# Antibody variants against a helical patch of Cmr5

An arginine stood at the centre of the modelled site, within reach of both antibody chains. It belonged to the target, Cmr5 from Fervidobacterium, a protein associated with the CRISPR type III-B/RAMP module. All structures and binding outcomes here were computed predictions, and none was checked by experiment.

Target sequence: MTELIKKAVECVSEIYRTSSKEDKDKYLSTVKGLCSMIIQNGLYGTILFLKVKEHDKLIDHLDALIEIQTGEKNFSQKVINGTAEQNSKYFKIQYAALEGVKWLRRYADIYLGGEEND

Starting antibody Fv: VH: EVQLVESGGGLVQPGRSLRLSCTASGFTFSDYYMSWVRQAPGKGLEWVAEILIKSDNYHTEYAESVKGRFTISRDDSKSIVYLQMNSLRTEDTALYYCTRLIDEVDDKYLFYVLYMDVWGKGTTVTVSS VL: DIQMTQSPSSVSASVGDRVTITCRASQSVKYGLNWYQQKPGKAPKLLIYAIDTLESGVPSRFSGSGSGTDFTLTISSLQPEDFASYFCQQSFSVRYTFGGGTKVEME

Positions are numbered sequentially along each chain. At the start, that arginine, target R17, met heavy-chain E50, H59 and Y112 and light-chain V94 and Y96. The heavy-chain CDR-H3 loop also lay across target I5, K6, V9, I110 and Y111.

## 1. Heavy-chain 114 and light-chain 91

In the variant with heavy-chain L to W at position 114 and light-chain S to R at position 91, the predicted hold on the target was far weaker than at the start. The leucine had only grazed target R17, and the serine had made no lasting contact. The variant could not be placed reliably. Added bulk or positive charge near target R17 may have been responsible.

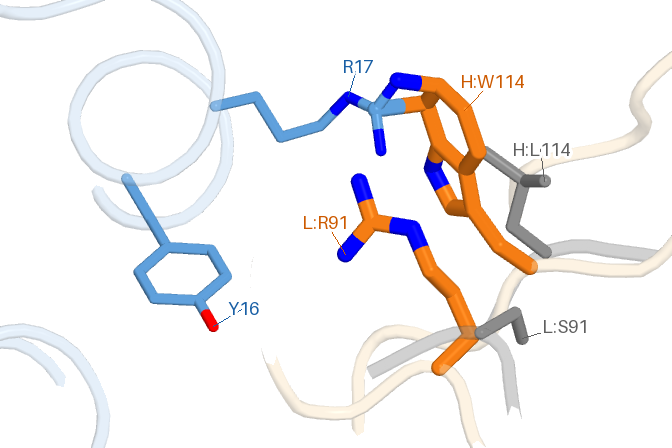
Heavy-chain L to W at position 114 and light-chain S to R at position 91 near target Y16 and R17, with old side chains gray, new ones orange and target residues blue. The close-ups each come from a single predicted structure, whose polar contacts are dashed; the text counts only contacts that most of the models share.

## 2. Light-chain 93

Judged against the starting design, light-chain S to V at position 93 diminished predicted binding. Both side chains merely brushed target Y16 from CDR-L3, so the contacts did not explain the loss.

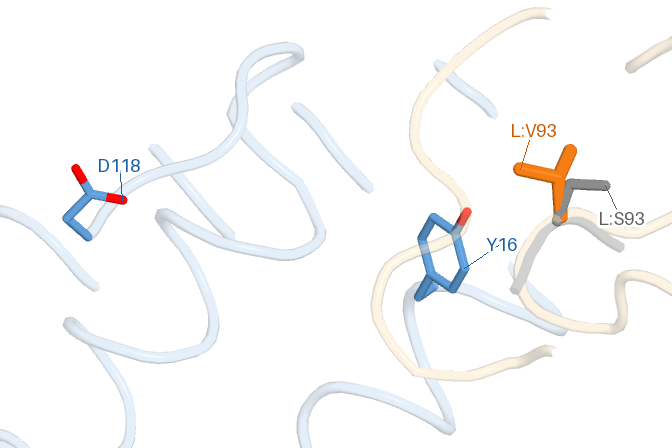
Light-chain S to V at position 93, with target Y16 and D118.

## 3. Heavy-chain 106 and 112

The modelled complex suggested that heavy-chain D to S at position 106 and Y to E at position 112 tightened binding relative to the start. Within CDR-H3, position 106 stayed clear of the target. The glutamate kept the tyrosine's packing against target S13 and R17 and its backbone hydrogen bond to target Y111, and added a salt bridge to R17.

Target R17 also changed partners. It lost its bonds to heavy-chain E50 and light-chain Y96, but gained packing from heavy-chain L114 and backbone hydrogen bonds with light-chain S91 and F92. The new charge pair was a plausible cause, though neither mutation was tested alone. Both were carried forward.

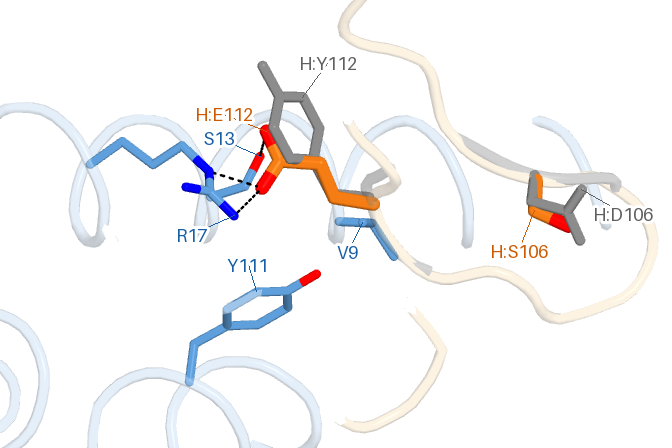
Heavy-chain Y to E at position 112 and D to S at position 106, with target V9, S13, R17 and Y111.

## 4. Heavy-chain 103

Upon mutation of heavy-chain D to S at position 103, the complex was predicted to form more readily. Neither residue made a stable target contact, so any effect on the charge or shape of CDR-H3 remained conjecture. The serine was kept, giving a new best design so far.

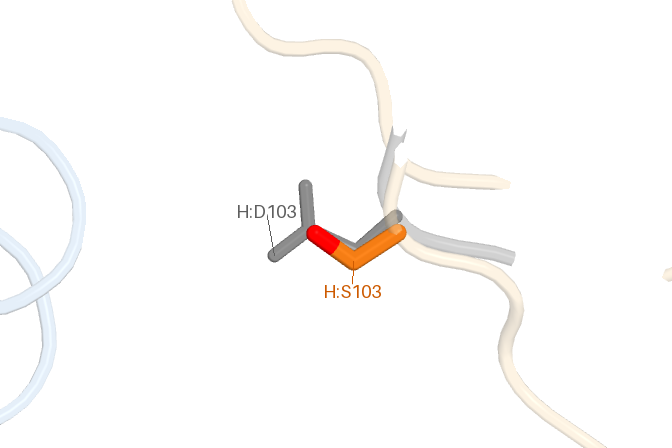
Heavy-chain D to S at position 103, with no target residue near enough to draw.

## 5. Heavy-chain 110 and light-chain 96

With heavy-chain L to I at position 110 and light-chain Y to A at position 96 applied, binding was expected to go down. The leucine had rested against target I5 and K6. Isoleucine kept I5 and the backbone hydrogen bond to target Y107 but lost K6, perhaps because it branches closer to the backbone. The alanine gave up a faint contact with target R17. Neither mutation was kept.

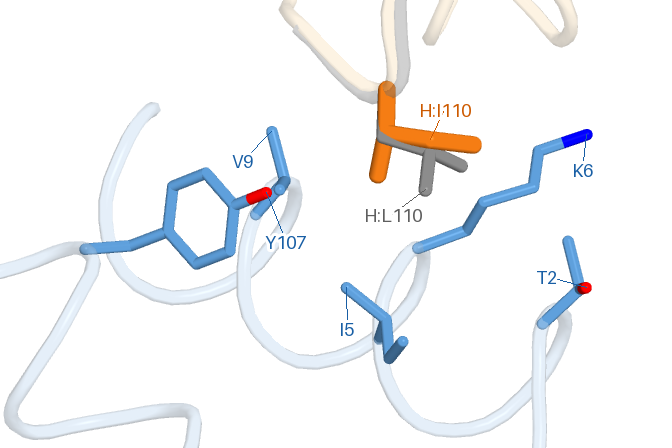
Heavy-chain L to I at position 110, with target I5, K6 and Y107.

## 6. Heavy-chain 114 and light-chain 96

In the variant with heavy-chain L to V at position 114 and light-chain Y to A at position 96, the predicted hold was about unchanged. The shorter valine only skimmed target R17, where leucine had packed, and the alanine again fell out of contact. The pair was not adopted, but the tolerance of alanine here suggested that isoleucine had been the liability in step 5.

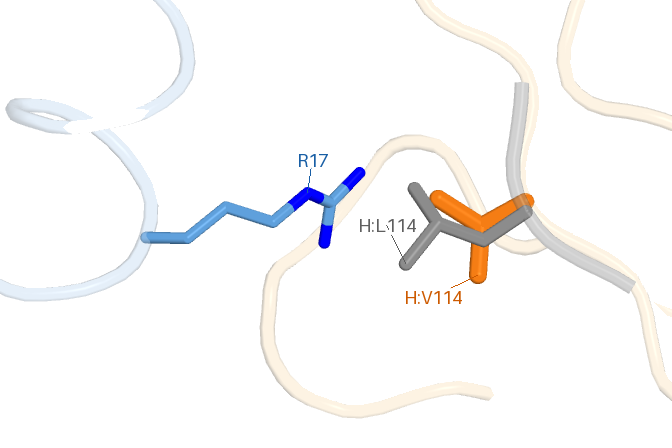
Heavy-chain L to V at position 114, with target R17.

## 7. Heavy-chain 59

Judged against the best design so far, heavy-chain H to I at position 59 diminished predicted binding. This CDR-H2 histidine had hydrogen-bonded to the backbone of target R17 and T18. Isoleucine still leaned on T18, but its side chain cannot form hydrogen bonds, which probably explained the decline. The histidine stayed.

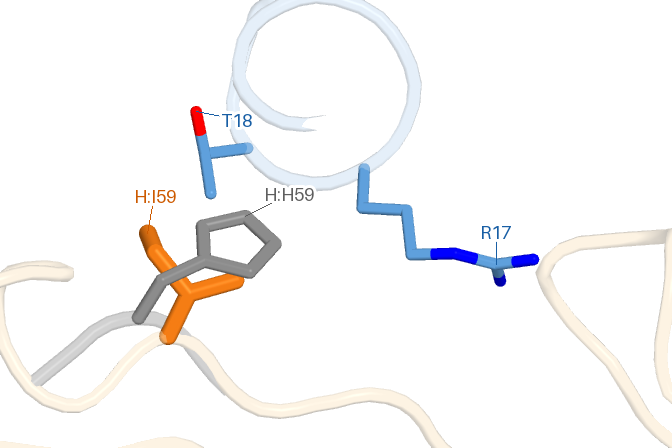
Heavy-chain H to I at position 59, with target R17 and T18.

## 8. Heavy-chain 111

The modelled complex suggested that heavy-chain F to N at position 111 greatly loosened binding. The CDR-H3 phenylalanine had covered target I110 and Y111, whereas asparagine offered only a hydrogen bond to that tyrosine. A small polar group apparently could not replace a ring on this hydrophobic surface, and the mutation was dropped.

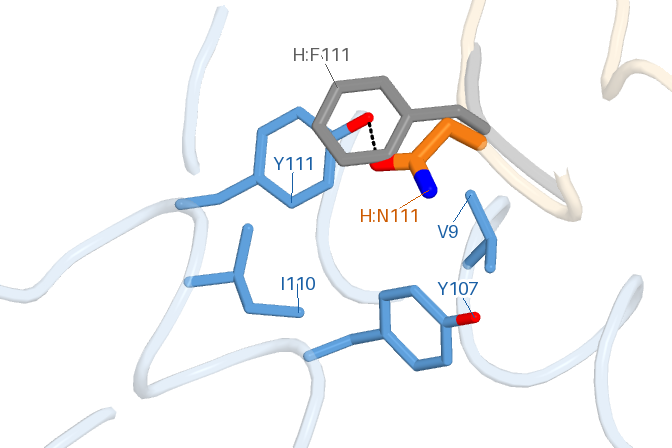
Heavy-chain F to N at position 111, with target V9, Y107, I110 and Y111.

## 9. Heavy-chain 59 and 114

Upon mutation of heavy-chain H to N at position 59 and L to W at position 114, the complex was predicted to form far less readily. Asparagine lost the histidine's bonds to the target backbone and scarcely reached T18. Tryptophan lay against target R17, while heavy-chain E112 lost both its packing and its salt bridge there. The large ring may have crowded out the glutamate, but either mutation could have contributed. Both were discarded.

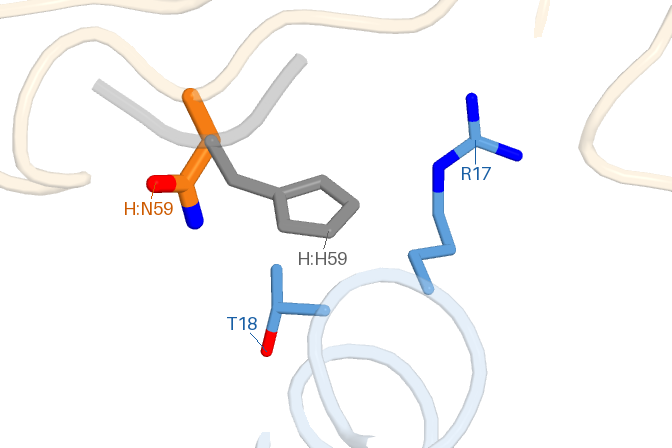
Heavy-chain H to N at position 59, with target R17 and T18.

## 10. Light-chain 92

With light-chain F to E at position 92 applied, binding was expected to fall sharply. The phenylalanine had nestled against target Y16 and Y111 and made backbone hydrogen bonds to target Y16 and R17. The variant gave no dependable binding geometry and was set aside. A charged group was probably a poor match for the tyrosine rings.

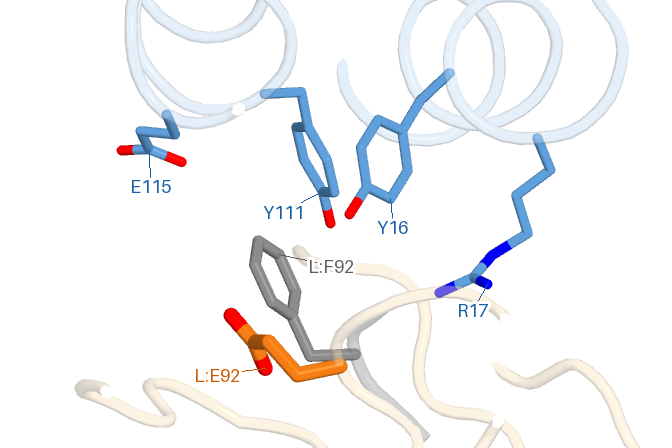
Light-chain F to E at position 92, laid onto the earlier design's pose, with target Y16, R17, Y111 and E115.

## 11. Light-chain 30 and 93

In the variant with light-chain K to Q at position 30 and S to M at position 93, the predicted hold was far weaker. Position 30, in CDR-L1, grazed target I110 either way. Methionine lost the serine's backbone hydrogen bond to target R17, and the flanking light-chain F92 and V94 lost packing against target Y16 and R17 respectively. Together with step 2, this hinted that larger, nonpolar residues fitted this loop position poorly. Neither mutation was kept.

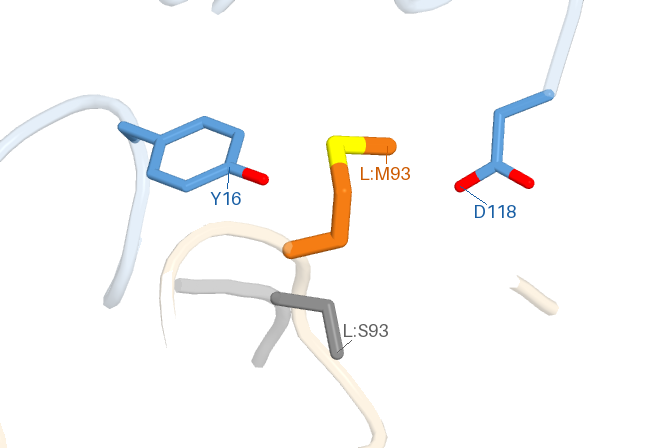
Light-chain S to M at position 93, with target Y16 and D118.

## 12. Heavy-chain 59 and 110

Judged against the best design so far, heavy-chain H to I at position 59 and L to M at position 110 greatly diminished predicted binding. Methionine retained the leucine's contacts and also reached target T2. Isoleucine again forfeited the bonds to the target backbone, and light-chain S93 and V94 lost contacts with target R17. The drop exceeded that in step 7, suggesting that methionine added a cost despite its reach. Both were discarded.

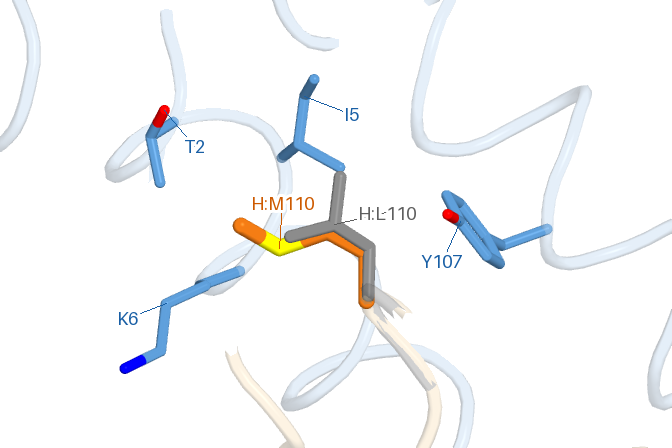
Heavy-chain L to M at position 110, with target T2, I5, K6 and Y107.

## 13. Light-chain 30 and 92

The modelled complex suggested that light-chain K to N at position 30 and F to M at position 92 loosened binding. Asparagine lost a marginal contact with target I110. Methionine preserved the backbone hydrogen bonds and the packing against target Y111, but no longer packed against target Y16. A flexible chain may have suited this spot less than a ring, although the mutations were not separated. Neither was carried forward.

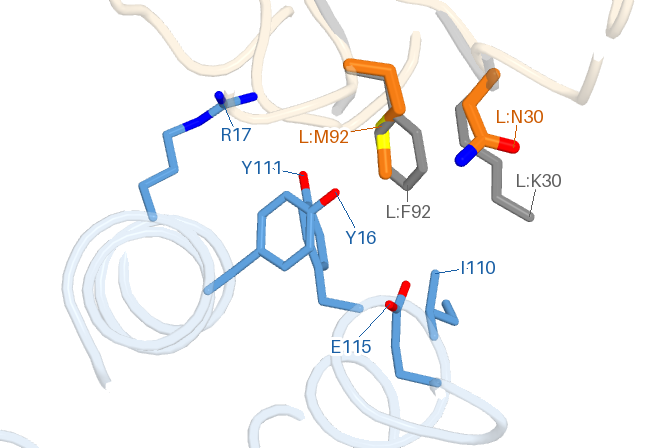
Light-chain F to M at position 92 and K to N at position 30, with target Y16, R17, I110 and Y111.

## 14. Light-chain 91

Upon mutation of light-chain S to D at position 91, the complex was predicted to form about as readily. The backbone hydrogen bond to target R17 persisted, and the acid gained no salt bridge. Light-chain F92 lost its packing against target Y16, so that loss alone probably did not explain step 13. The serine stayed.

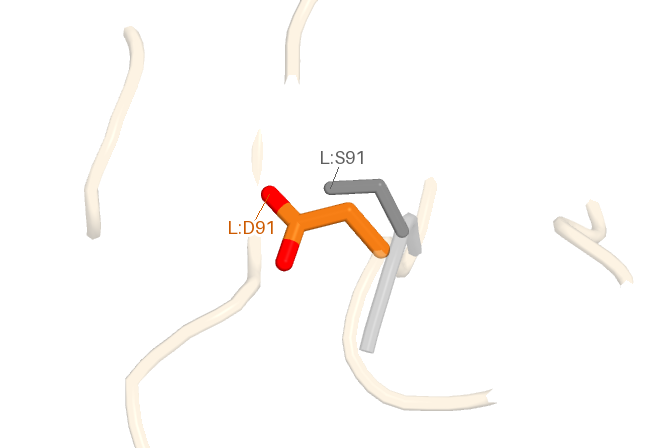
Light-chain S to D at position 91, with no target residue near enough to draw.

## 15. Heavy-chain 114 and light-chain 30

With heavy-chain L to S at position 114 and light-chain K to H at position 30 applied, binding was expected to fall steeply. Histidine, like lysine, only brushed target I110. Serine traded packing against target R17 for a hydrogen bond. That arginine also regained a bond to light-chain Y96, but lost its packing with heavy-chain E112 and its bond to light-chain S91. This rearrangement seemed the likelier cause, though serine was not tested alone. The pair was dropped.

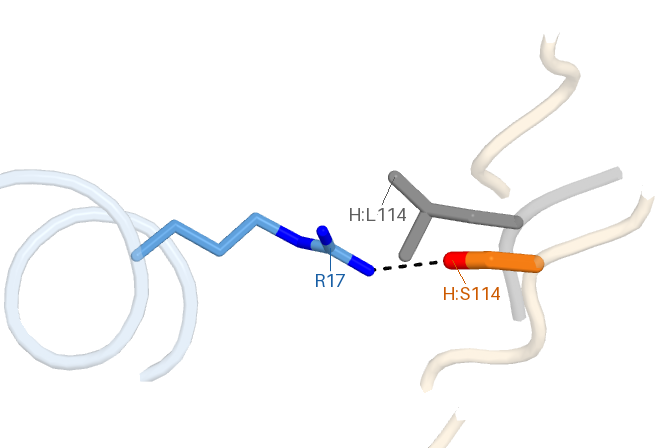
Heavy-chain L to S at position 114, with target R17.

## 16. Light-chain 91 and 92

In the variant with light-chain S to N at position 91 and F to Y at position 92, the predicted hold was essentially unchanged. Both positions kept their backbone hydrogen bonds, and tyrosine sat against target Y16 and Y111 as phenylalanine had, suggesting that either ring could serve. The best design so far stood.

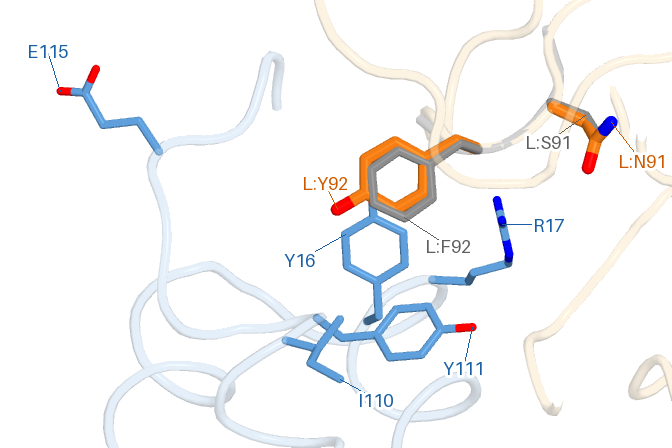
Light-chain F to Y at position 92 and S to N at position 91, with target Y16, R17 and Y111.

## The resulting design and what the predictions favored

The best design overall came from step 4 and was predicted to bind far better than the start. It carried heavy-chain D to S at positions 103 and 106 and Y to E at position 112.

Final sequence: VH: EVQLVESGGGLVQPGRSLRLSCTASGFTFSDYYMSWVRQAPGKGLEWVAEILIKSDNYHTEYAESVKGRFTISRDDSKSIVYLQMNSLRTEDTALYYCTRLISEVSDKYLFEVLYMDVWGKGTTVTVSS VL: DIQMTQSPSSVSASVGDRVTITCRASQSVKYGLNWYQQKPGKAPKLLIYAIDTLESGVPSRFSGSGSGTDFTLTISSLQPEDFASYFCQQSFSVRYTFGGGTKVEME

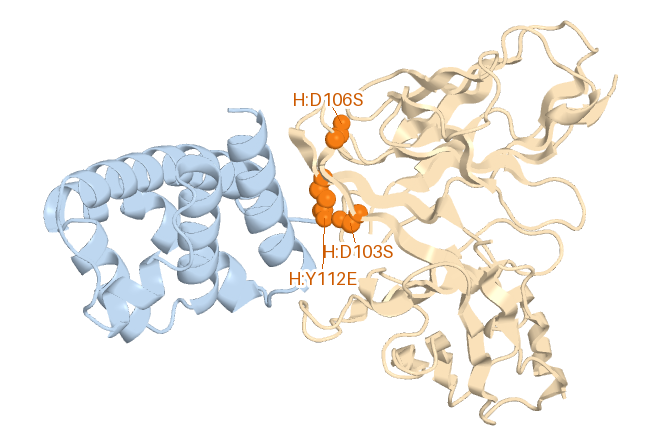
The whole final complex, with the target pale blue, the binder pale orange and side chains that differ from the start as orange spheres.

The predictions favored surrounding target R17 with an acid at heavy-chain 112, a medium-sized aliphatic residue at heavy-chain 114, and backbone hydrogen bonds from light-chain 91 to 93. Beside it, they preferred histidine at heavy-chain 59 for bonding to the target backbone, and serine at light-chain 93. Light-chain 91 accepted serine, aspartate or asparagine.

On the target's hydrophobic surface, they favored leucine at heavy-chain 110, phenylalanine at heavy-chain 111 and an aromatic ring at light-chain 92. Away from the contacts, serine outperformed aspartate at heavy-chain 103. Heavy-chain V105 and D107 also engaged target K6 but were never varied.

The predictions argued most clearly against replacing either phenylalanine with a small polar or charged residue, and against nonpolar replacements at heavy-chain 59 or light-chain 93. On evidence from paired mutations only, they also disfavored tryptophan or serine at heavy-chain 114 and arginine at light-chain 91.